# Antibody variants against an Actinomycetes acyl-CoA dehydrogenase

The target is acyl-CoA dehydrogenase from Actinomycetes.

Target sequence: MDFKPNQSGLDRLFTTIAAEVESVDELLRGEYAGRAPEEIVAPAARAFEAIGIESLSEEWIVDYARAVSADEPFSINLG

Starting Fv, with VH and VL each numbered sequentially: VH: QVQLQESGAELVRPGASVKLSCKASGYTFPIASFNWVKQRPGQGLEWIGNIITTNGITNYNQKFKDKATLTVDKSSNTAYIQLSSPTSEDSAVYYCTRIDISGEYWGQGTTLTVSA VL: DIQLTQSPALMSASPGEKVTMTCSASSSSYWLYWYQQKPRSSPKPWIYLASKLESGVPARFSGSGSGTSYSLTISSMEAEDAATYYCQQSGFGSKTFGGGTKLELK

Predicted structure:
Amino acid sequence: MDFKPNQSGLDRLFTTIAAEVESVDELLRGEYAGRAPEEIVAPAARAFEAIGIESLSEEWIVDYARAVSADEPFSINLG
Amino acid sequence: QVQLQESGAELVRPGASVKLSCKASGYTFPIASFNWVKQRPGQGLEWIGNIITTNGITNYNQKFKDKATLTVDKSSNTAYIQLSSPTSEDSAVYYCTRIDISGEYWGQGTTLTVSA
Amino acid sequence: DIQLTQSPALMSASPGEKVTMTCSASSSSYWLYWYQQKPRSSPKPWIYLASKLESGVPARFSGSGSGTSYSLTISSMEAEDAATYYCQQSGFGSKTFGGGTKLELK
């Protein structure tokens, strides 16, 4: 997963968020890789919500679910 | 499956602080949040706030920021809400919810009655 | 300080009727959910991400909308659908519920 935060005074915050996002991604891939994307959308949305990630669109979640399904790399852009 | 067991009904006098609990059991994933929701008799739902289990970060509805304090005990998978200086306006059912990758789970609700 | 306004507050439908209720946000929201609540019971998650049905929700239910305007539709009312429905917005570490639409069997 490629995570590219804003480089200014938010680096410490994004470092913390990156670790949580990496943990979510590892958990989701461990549980759902190879499953149909439609089975992954809800778990993915819940996982990001559980760590307070708020700015992800439905389209983003659906695209992420496809990447998890195929066990392919995915880039996260938060802004 | 996760089950949430909330603490029993409470009857308190105005101003007597109260702490409600919500224990998660079953197969629980380590990355989760607990939420608390208030519902007065015959009224709608109000989100009070949440707490993220991995780091203890809380978010509060501004209305409840001076009323509620949320904590979690990770080792027992138990969330708590403490209500300060209760008044009759705090009489309600308090729902606990837990969100993790497996689902969104709701407890049975705890009825709090603040006597006049 | 997002407000969700649900309309109507109260409605009735006969079995077989199409039901539509709405949820309007005072500003854009990111994630919209619907919950079903029956008397003396906890709310149940019903629709997530505006349009996706939770597991076990009958296919006669659907959700739609984006931005500030959302709806929940029941294509053909059944007696078990009588309940109060709440929309909820989730974003920016904050959650807001609408006031609810009470749906009664006519």
């Amino acid at each position: 997963m490629d995570f590219k935060p804003n480089q200014s005074g938010l680096d410490r915050l994004f470092t913390t968020i990156a670790a949580e996002v990496e943990s979510v991604d590892e958990l989701l891939r461990g549980e759902y890789a190879g499953r149909a994307p439609e089975e992954i959308v809800a778990p993915a949305a819940r996982a990001f919500e559980a760590i307070g990630i708020e700015s992800l669109s439905e389209e983003w979640i659906v695209d992420y679910a496809r990447a998890v399904s195929a066990d392919e790399p995915f880039s996260i852009n938060l802004g | 499956q996760v089950q949430l067991q909330e603490s029993g009904a409470e009857l308190v006098r105005p101003g007597a602080s109260v702490k409600l609990s919500c224990k998660a059991s079953g197969y629980t994933f380590p990355i989760a949040s607990f939420n608390w929701v208030k519902q007065r008799p015959g009224q709608g739902l109000e989100w009070i706030g949440n707490i993220i289990t991995t780091n203890g970060i809380t978010n509060y509805n501004q209305k409840f920021k001076d009323k509620a304090t949320l904590t979690v005990d990770k080792s027992s998978n138990t969330a708590y809400i403490q209500l300060s200086s209760p008044t009759s306006e705090d009489s309600a059912v308090y729902y606990c919810t837990r969100i993790d990758i497996s689902g969104e789970y709701w407890g049975q609700g705890t009825t709090l009655t603040v006597s006049a | 300080d997002i407000q969700l306004t649900q309309s109507p507050a109260l409605m009735s439908a006969s079995p077989g009727e199409k039901v539509t209720m709405t949820c309007s946000a005072s500003s854009s929201s990111y994630w919209l959910y619907w919950y079903q609540q029956k008397p003396r019971s906890s709310p149940k998650p019903w629709i997530y991400l505006a349009s996706k049905l939770e597991s076990g929700v009958p296919a006669r239910f659907s959700g739609s909308g984006s931005g500030t305007s959302y709806s929940l539709t029941i294509s053909s009312m059944e007696a078990e659908d009588a309940a109060t429905y709440y929309c909820q917005q989730s974003g920016f570490g904050s959650k807001t519920f609408g006031g609810g639409t009470k749906l009664e069997l006519k």

All structures and binding effects here come from computation, not experiment.

## VL Y48R + G93T

VL Tyr48, a framework residue, rests against target Ala42, while VL Gly93 has no consistent partner. This variant is predicted to bind much worse, so the starting Fv remains the parent sequence. No reliable binding arrangement emerges. Arginine may be unwelcome beside a nonpolar patch near target Arg46, but either change could be responsible.

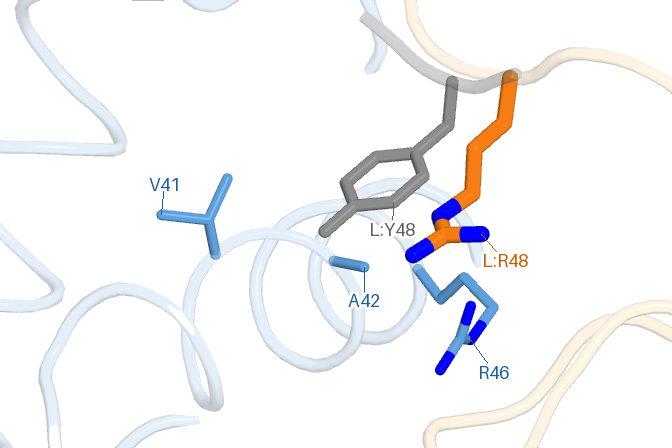
VL Y48R beside target Val41, Ala42 and Arg46, with the old side chain gray, the new one orange and the target blue. These views use one predicted model apiece and draw its polar contacts as dashes; the text counts only contacts that most of the models share.

## VL L49V + S90G + G91Y

VL Leu49 grazes target Val41, Ala45, Glu58 and Ile61. VL Ser90 makes no lasting contact, and VL Gly91 brushes target Glu54. The modelled interaction gets weaker, and the changes are dropped. VL Val49 falls out of contact, VL Gly90 and Tyr91 only skim target Glu54, and VL Lys52 leaves target Val41. Valine may be too short to span the gap.

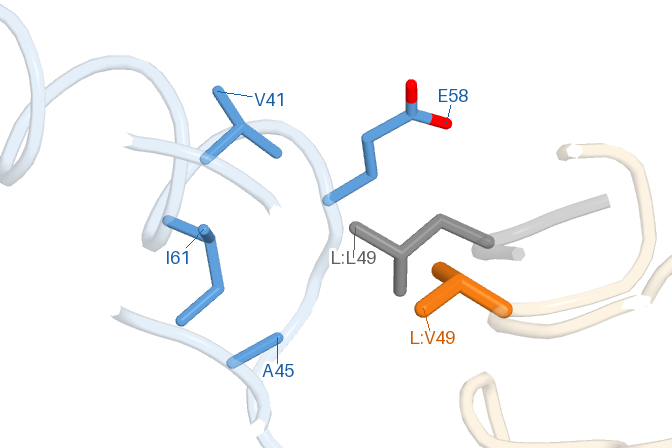
VL L49V with target Val41, Ala45, Glu58 and Ile61.

## VH T54S + I101T + VL Y48K

VH Thr54 hydrogen-bonds to target Glu20. VH Ile101, in CDR-H3, lies against target Leu27, Glu31 and Ala47, with a backbone hydrogen bond to Arg46. VL Tyr48 covers target Ala42. The combination is predicted to be very damaging and is discarded. The antibody cannot be placed with confidence, perhaps because polar groups replace packing surfaces at VH 101 and VL 48.

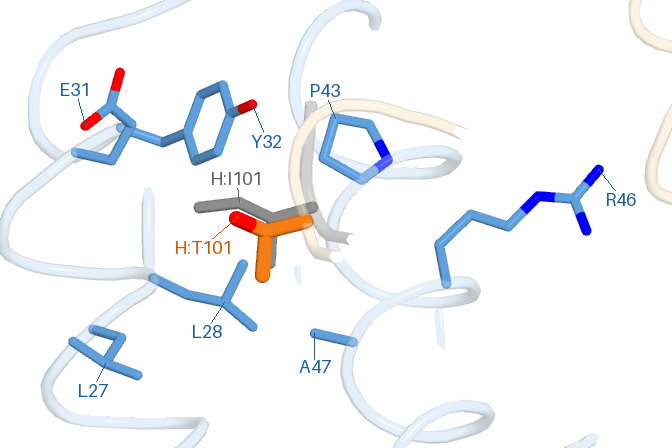
VH I101T with target Leu27, Glu31, Arg46 and Ala47.

## VH A32V + I99S

VH Ala32 just reaches target Ala50, and VH Ile99 leans on target Arg46 and Glu49. These changes are expected to hurt, so the parent sequence stays. VH Val32 adds little, VH Ser99 loses the packing, and the hydrogen bond from VL Tyr33 to target Glu49 disappears. A branched nonpolar residue probably suits the carbon stems of those charged side chains better than serine does.

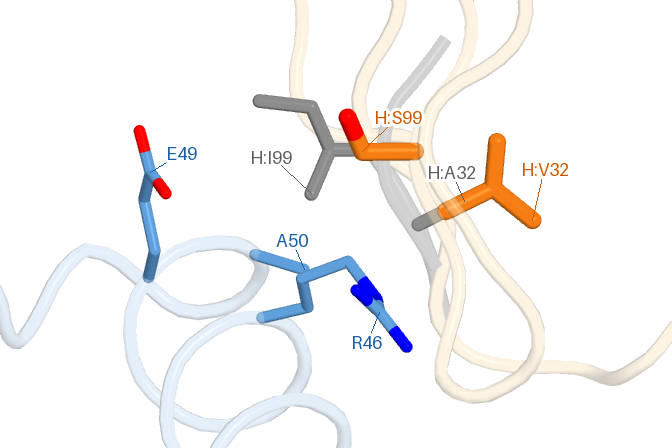
VH A32V + I99S with target Arg46, Glu49 and Ala50.

## VH I31V + I101L

VH Ile31 sits on a target helix at Ser23 and Val24, and VH Ile101 meets target Leu27, Glu31 and Ala47. The modelled interaction gets far weaker, and neither change is kept. There is no dependable complex to explain why. Both replacements are hydrophobic, so shape may matter at one or both sites.

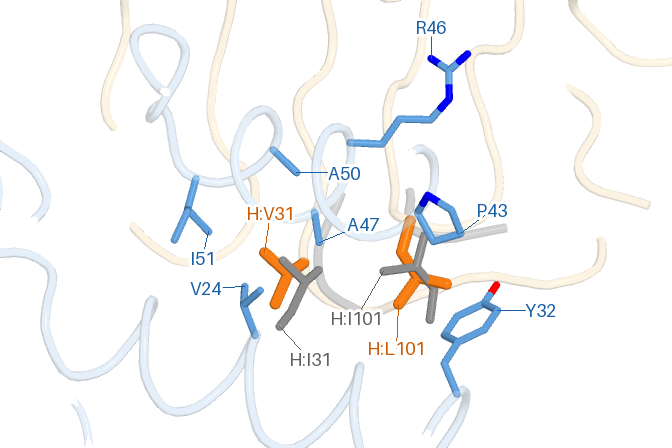
VH I31V + I101L with target Val24, Tyr32, Pro43 and Ala47.

## VH S102R + VL L49D

VH Ser102 lightly contacts target Arg46, while VL Leu49 borders target Val41, Ala45, Glu58 and Ile61. The pair is expected to hurt badly and is rejected. The binding geometry is uncertain, but repulsion is plausible: arginine would sit near target Arg46, and aspartate near target Glu58.

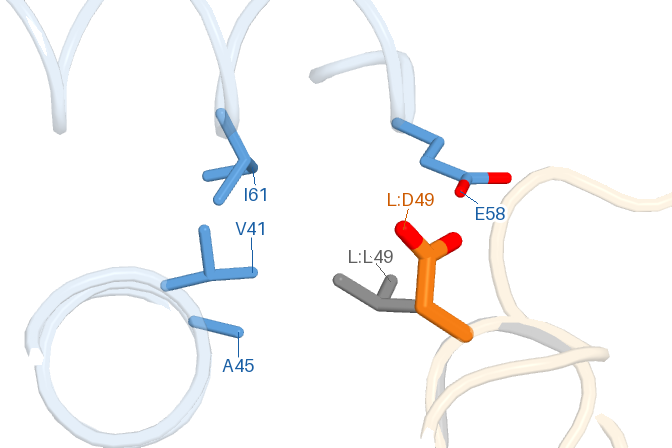
VL L49D, overlaid on the parent complex, with target Val41, Ala45, Glu58 and Ile61.

## VH I99Y + S102Y

VH Ile99 contacts target Arg46 and Glu49, and VH Ser102 grazes the same arginine. Predicted binding is much worse, leaving the parent sequence unchanged. No convincing complex forms in the model, possibly because the aromatic rings crowd CDR-H3 against the helix.

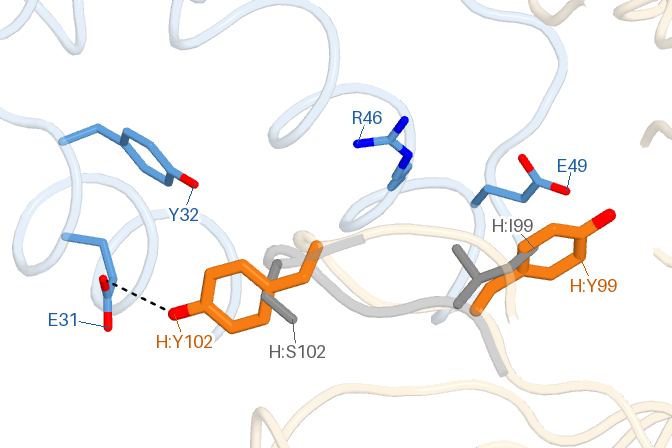
VH I99Y + S102Y with target Glu31, Tyr32, Arg46 and Glu49.

## VH F29Y + I52L + VL Y30F

VH Phe29 lies on target Leu27 and Glu31, VH Ile52 on target Ile51, and VL Tyr30 on target Ser55. This variant is predicted to be advantageous and becomes the parent sequence.

VH Tyr29 keeps the ring packing and adds a hydrogen bond to target Glu31. VH Leu52 still meets target Ile51, and VL Phe30 shifts to target Glu58, although VL Tyr33 loses its bond to target Glu49. The new hydroxyl at VH 29 is an appealing explanation, but its effect is not isolated.

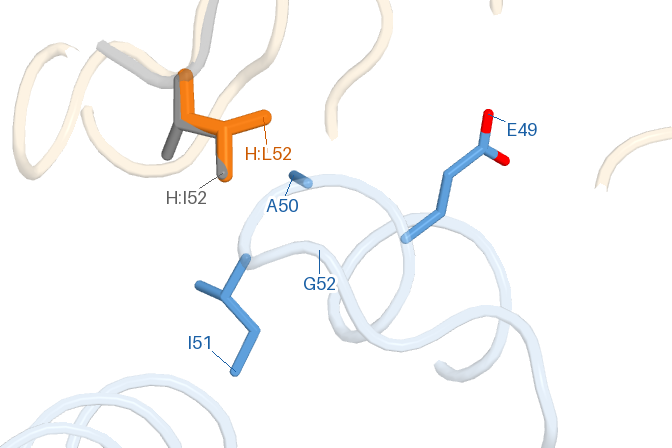
VH I52L with target Glu49, Ala50, Ile51 and Gly52.

## VH N55S + VL K52R

In the current parent sequence, VH Asn55 hydrogen-bonds to target Glu20, and VL Lys52 has no stable partner. The modelled interaction gets stronger, and both changes carry forward.

VL Arg52 packs against target Val41 and forms a salt bridge with Glu58, while VL Tyr33 regains target Glu49. VH Ser55 only brushes target Glu20. Arginine's reach and broad charged tip may outweigh the lost hydrogen bond.

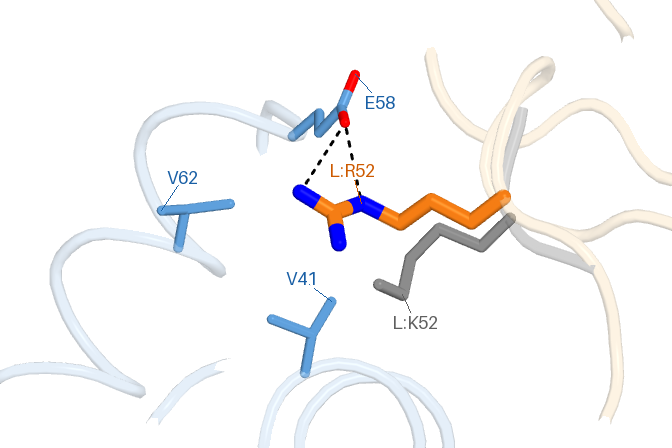
VL K52R with target Val41, Glu58 and Val62, the earlier binder overlaid on the variant complex.

## VL F30V + Y33M + L49S

VL Phe30 now rests on target Ser55, VL Tyr33 bonds to target Glu49, and VL Leu49 skims target Val41, Ala45 and Glu58. The set is predicted to be damaging and is not retained. VL Ser49 gains a hydrogen bond to target Glu58, but VL Val30 hardly reaches the target and VL Met33 disengages. Losing ring packing and the tyrosine hydroxyl likely costs more than serine returns.

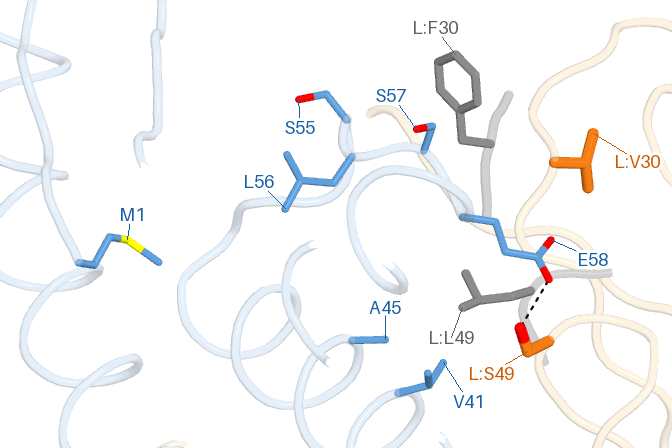
VL F30V + L49S with target Val41, Ala45, Ser55 and Glu58.

## VH L52G + G103D

VH Leu52 covers target Ile51, and VH Gly103 sits at the edge of target Arg46. This variant is predicted to bind far worse and is set aside. VH Gly52 loses target Ile51, while VH Asp103 forms no salt bridge with the arginine. Removing a hydrophobic contact without compensation is a likely cause.

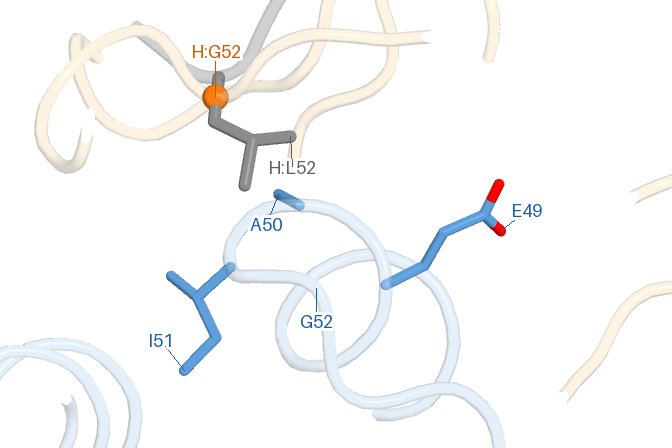
VH L52G with target Ala50 and Ile51.

## VH I101P + VL W31F + S90A

Here VH Ile101 spans target Leu27, Leu28, Glu31, Pro43 and Ala47. VL Trp31 covers target Ala45, Glu49, Glu54 and Leu56, hydrogen-bonding to the backbone of Glu54 and Leu56. VL Ser90 touches target Glu54. The modelled interaction gets much weaker, so the parent sequence stands.

VH Pro101 keeps the backbone bond to target Arg46 but loses Leu27, Leu28 and Glu31. VL Phe31 lacks the indole's hydrogen bonds, and VL Ala90 loses contact. Proline may be too compact to bridge the target helices.

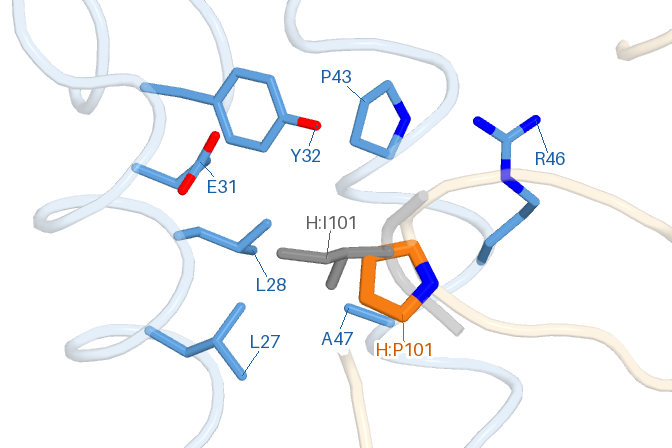
VH I101P with target Leu27, Leu28, Glu31, Pro43 and Ala47.

## VH S55A + VL F30L + S90D

VH Ser55 grazes target Glu20, VL Phe30 meets target Ser55, and VL Ser90 lies against target Glu54. The changes are expected to hurt considerably, and none is adopted. VH Ala55 remains marginal, VL Leu30 loses contact, and VL Asp90 lands near target Glu49 and Glu54. Repulsion from this acidic patch probably contributes.

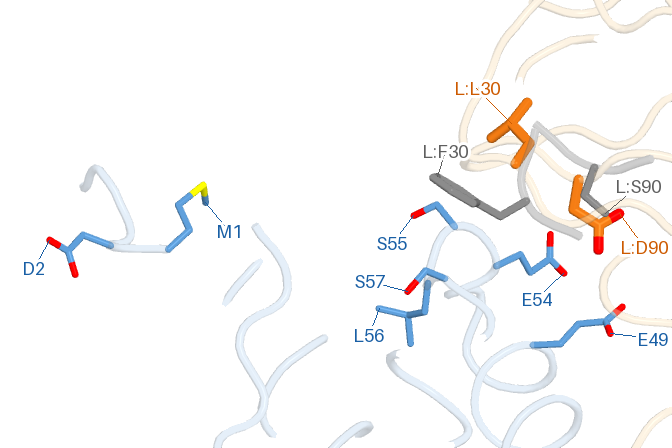
VL F30L + S90D with target Glu49, Glu54 and Ser55.

## VH I99V + I101M + VL Y48F

VH Ile99 touches target Arg46, VH Ile101 bridges the target helices bearing Leu27 and Ala47, and VL Tyr48 meets target Ala42. The changes are predicted to be tolerated, with binding about unchanged, and the parent sequence is kept.

VH Val99 and VL Phe48 preserve their contacts. VH Met101 trades target Ala47 for Tyr32 but still reaches both helices. Similar nonpolar coverage seems sufficient, and the hydroxyl at VL 48 looks dispensable.

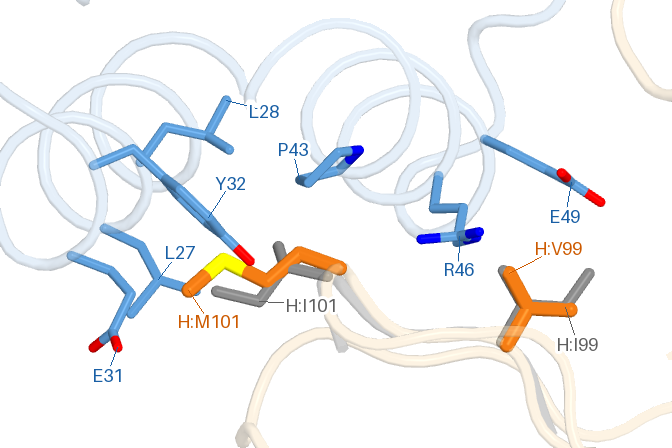
VH I99V + I101M with target Leu27, Tyr32, Pro43 and Arg46.

## VH S55N + VL W31Y + K95S

VH Ser55 is in slight contact with target Glu20, VL Trp31 bonds to the target backbone at Glu54 and Leu56, and VL Lys95 forms salt bridges with target Glu49 and Glu54. This set is predicted to be strongly damaging and is dropped.

VH Asn55 recovers its bond to target Glu20, but VL Tyr31 loses the backbone bonds and VL Ser95 has no steady partner. Removing the acidic patch's countercharge is a plausible cause, though not a separable one.

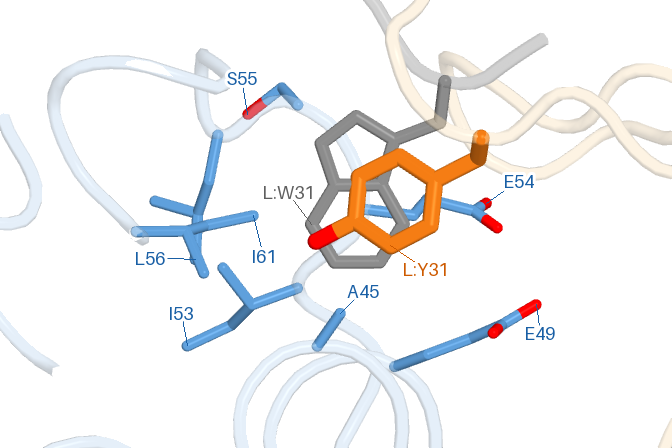
VL W31Y with target Ala45, Glu49, Glu54 and Leu56.

## VH L52I + VL W31F + S90A + G91L

VH Leu52 contacts target Ile51, and VL Trp31 covers target Ala45, Glu49, Glu54 and Leu56. VL Ser90 meets target Glu54, while VL Gly91 has no regular contact. Together the changes are expected to help, and all are kept.

VH Ile52 and VL Ala90 hold the same partners, and VL Leu91 adds packing on target Ser55. VL Phe31 gives up the backbone bonds but reaches target Ile61. VH Ser55 now hydrogen-bonds to target Glu20, although the salt bridges from VL Arg52 to target Glu58 and from VL Lys95 to target Glu54 vanish. A closer fit along the target loop may compensate. VL W31F + S90A also accompanied VH I101P, which suggests that proline drove that earlier loss.

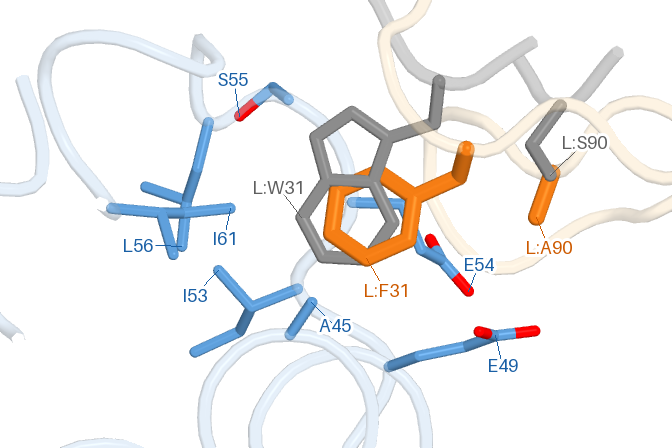
VL W31F + S90A with target Ala45, Glu49, Glu54 and Ile61.

## The resulting Fv

This last variant is the best overall and is predicted to bind far better than the start. It carries VH F29Y + N55S and VL Y30F + W31F + K52R + S90A + G91L, with VH 52 back to isoleucine.

Final sequence: VH: QVQLQESGAELVRPGASVKLSCKASGYTYPIASFNWVKQRPGQGLEWIGNIITTSGITNYNQKFKDKATLTVDKSSNTAYIQLSSPTSEDSAVYYCTRIDISGEYWGQGTTLTVSA VL: DIQLTQSPALMSASPGEKVTMTCSASSSSFFLYWYQQKPRSSPKPWIYLASRLESGVPARFSGSGSGTSYSLTISSMEAEDAATYYCQQALFGSKTFGGGTKLELK

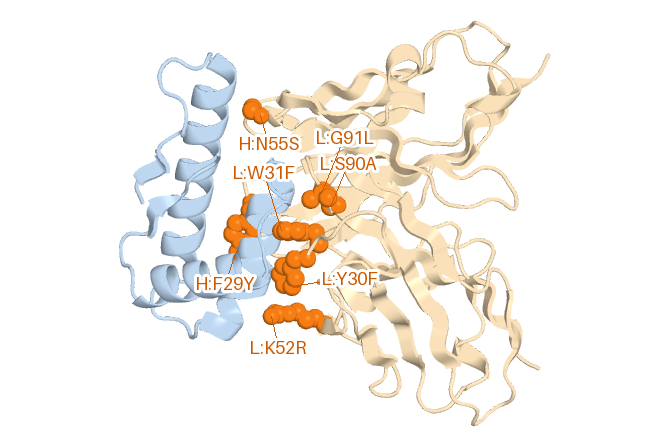
The final complex, with the target pale blue, the binder pale orange and side chains that differ from the start as orange spheres.

## What this target wants

Because changes always come in groups, preferences at single positions are inferences. On the target helices, the predictions favor well-fitted nonpolar side chains: isoleucine or methionine at VH 101, isoleucine or valine at VH 99, isoleucine or leucine at VH 52, and the original VH Ile31 and VL Leu49. Around the target's Glu54 loop, they favor aromatic rings at VL 30 and 31, a small uncharged side chain at VL 90, and leucine at VL 91.

The target's glutamates appear to want hydrogen-bond donors or positive charge. VH Thr54 and Ser55 serve target Glu20, VH Tyr29 serves target Glu31, and VL Tyr33 and Lys95 serve target Glu49. VL Arg52 also fits, though its salt bridge does not persist.

The predictions disfavor acidic residues at VL 49 or 90, positive charge replacing the ring at VL 48, bulky residues at VH 102, and stripping away the packing at VH 52, 99 or 101.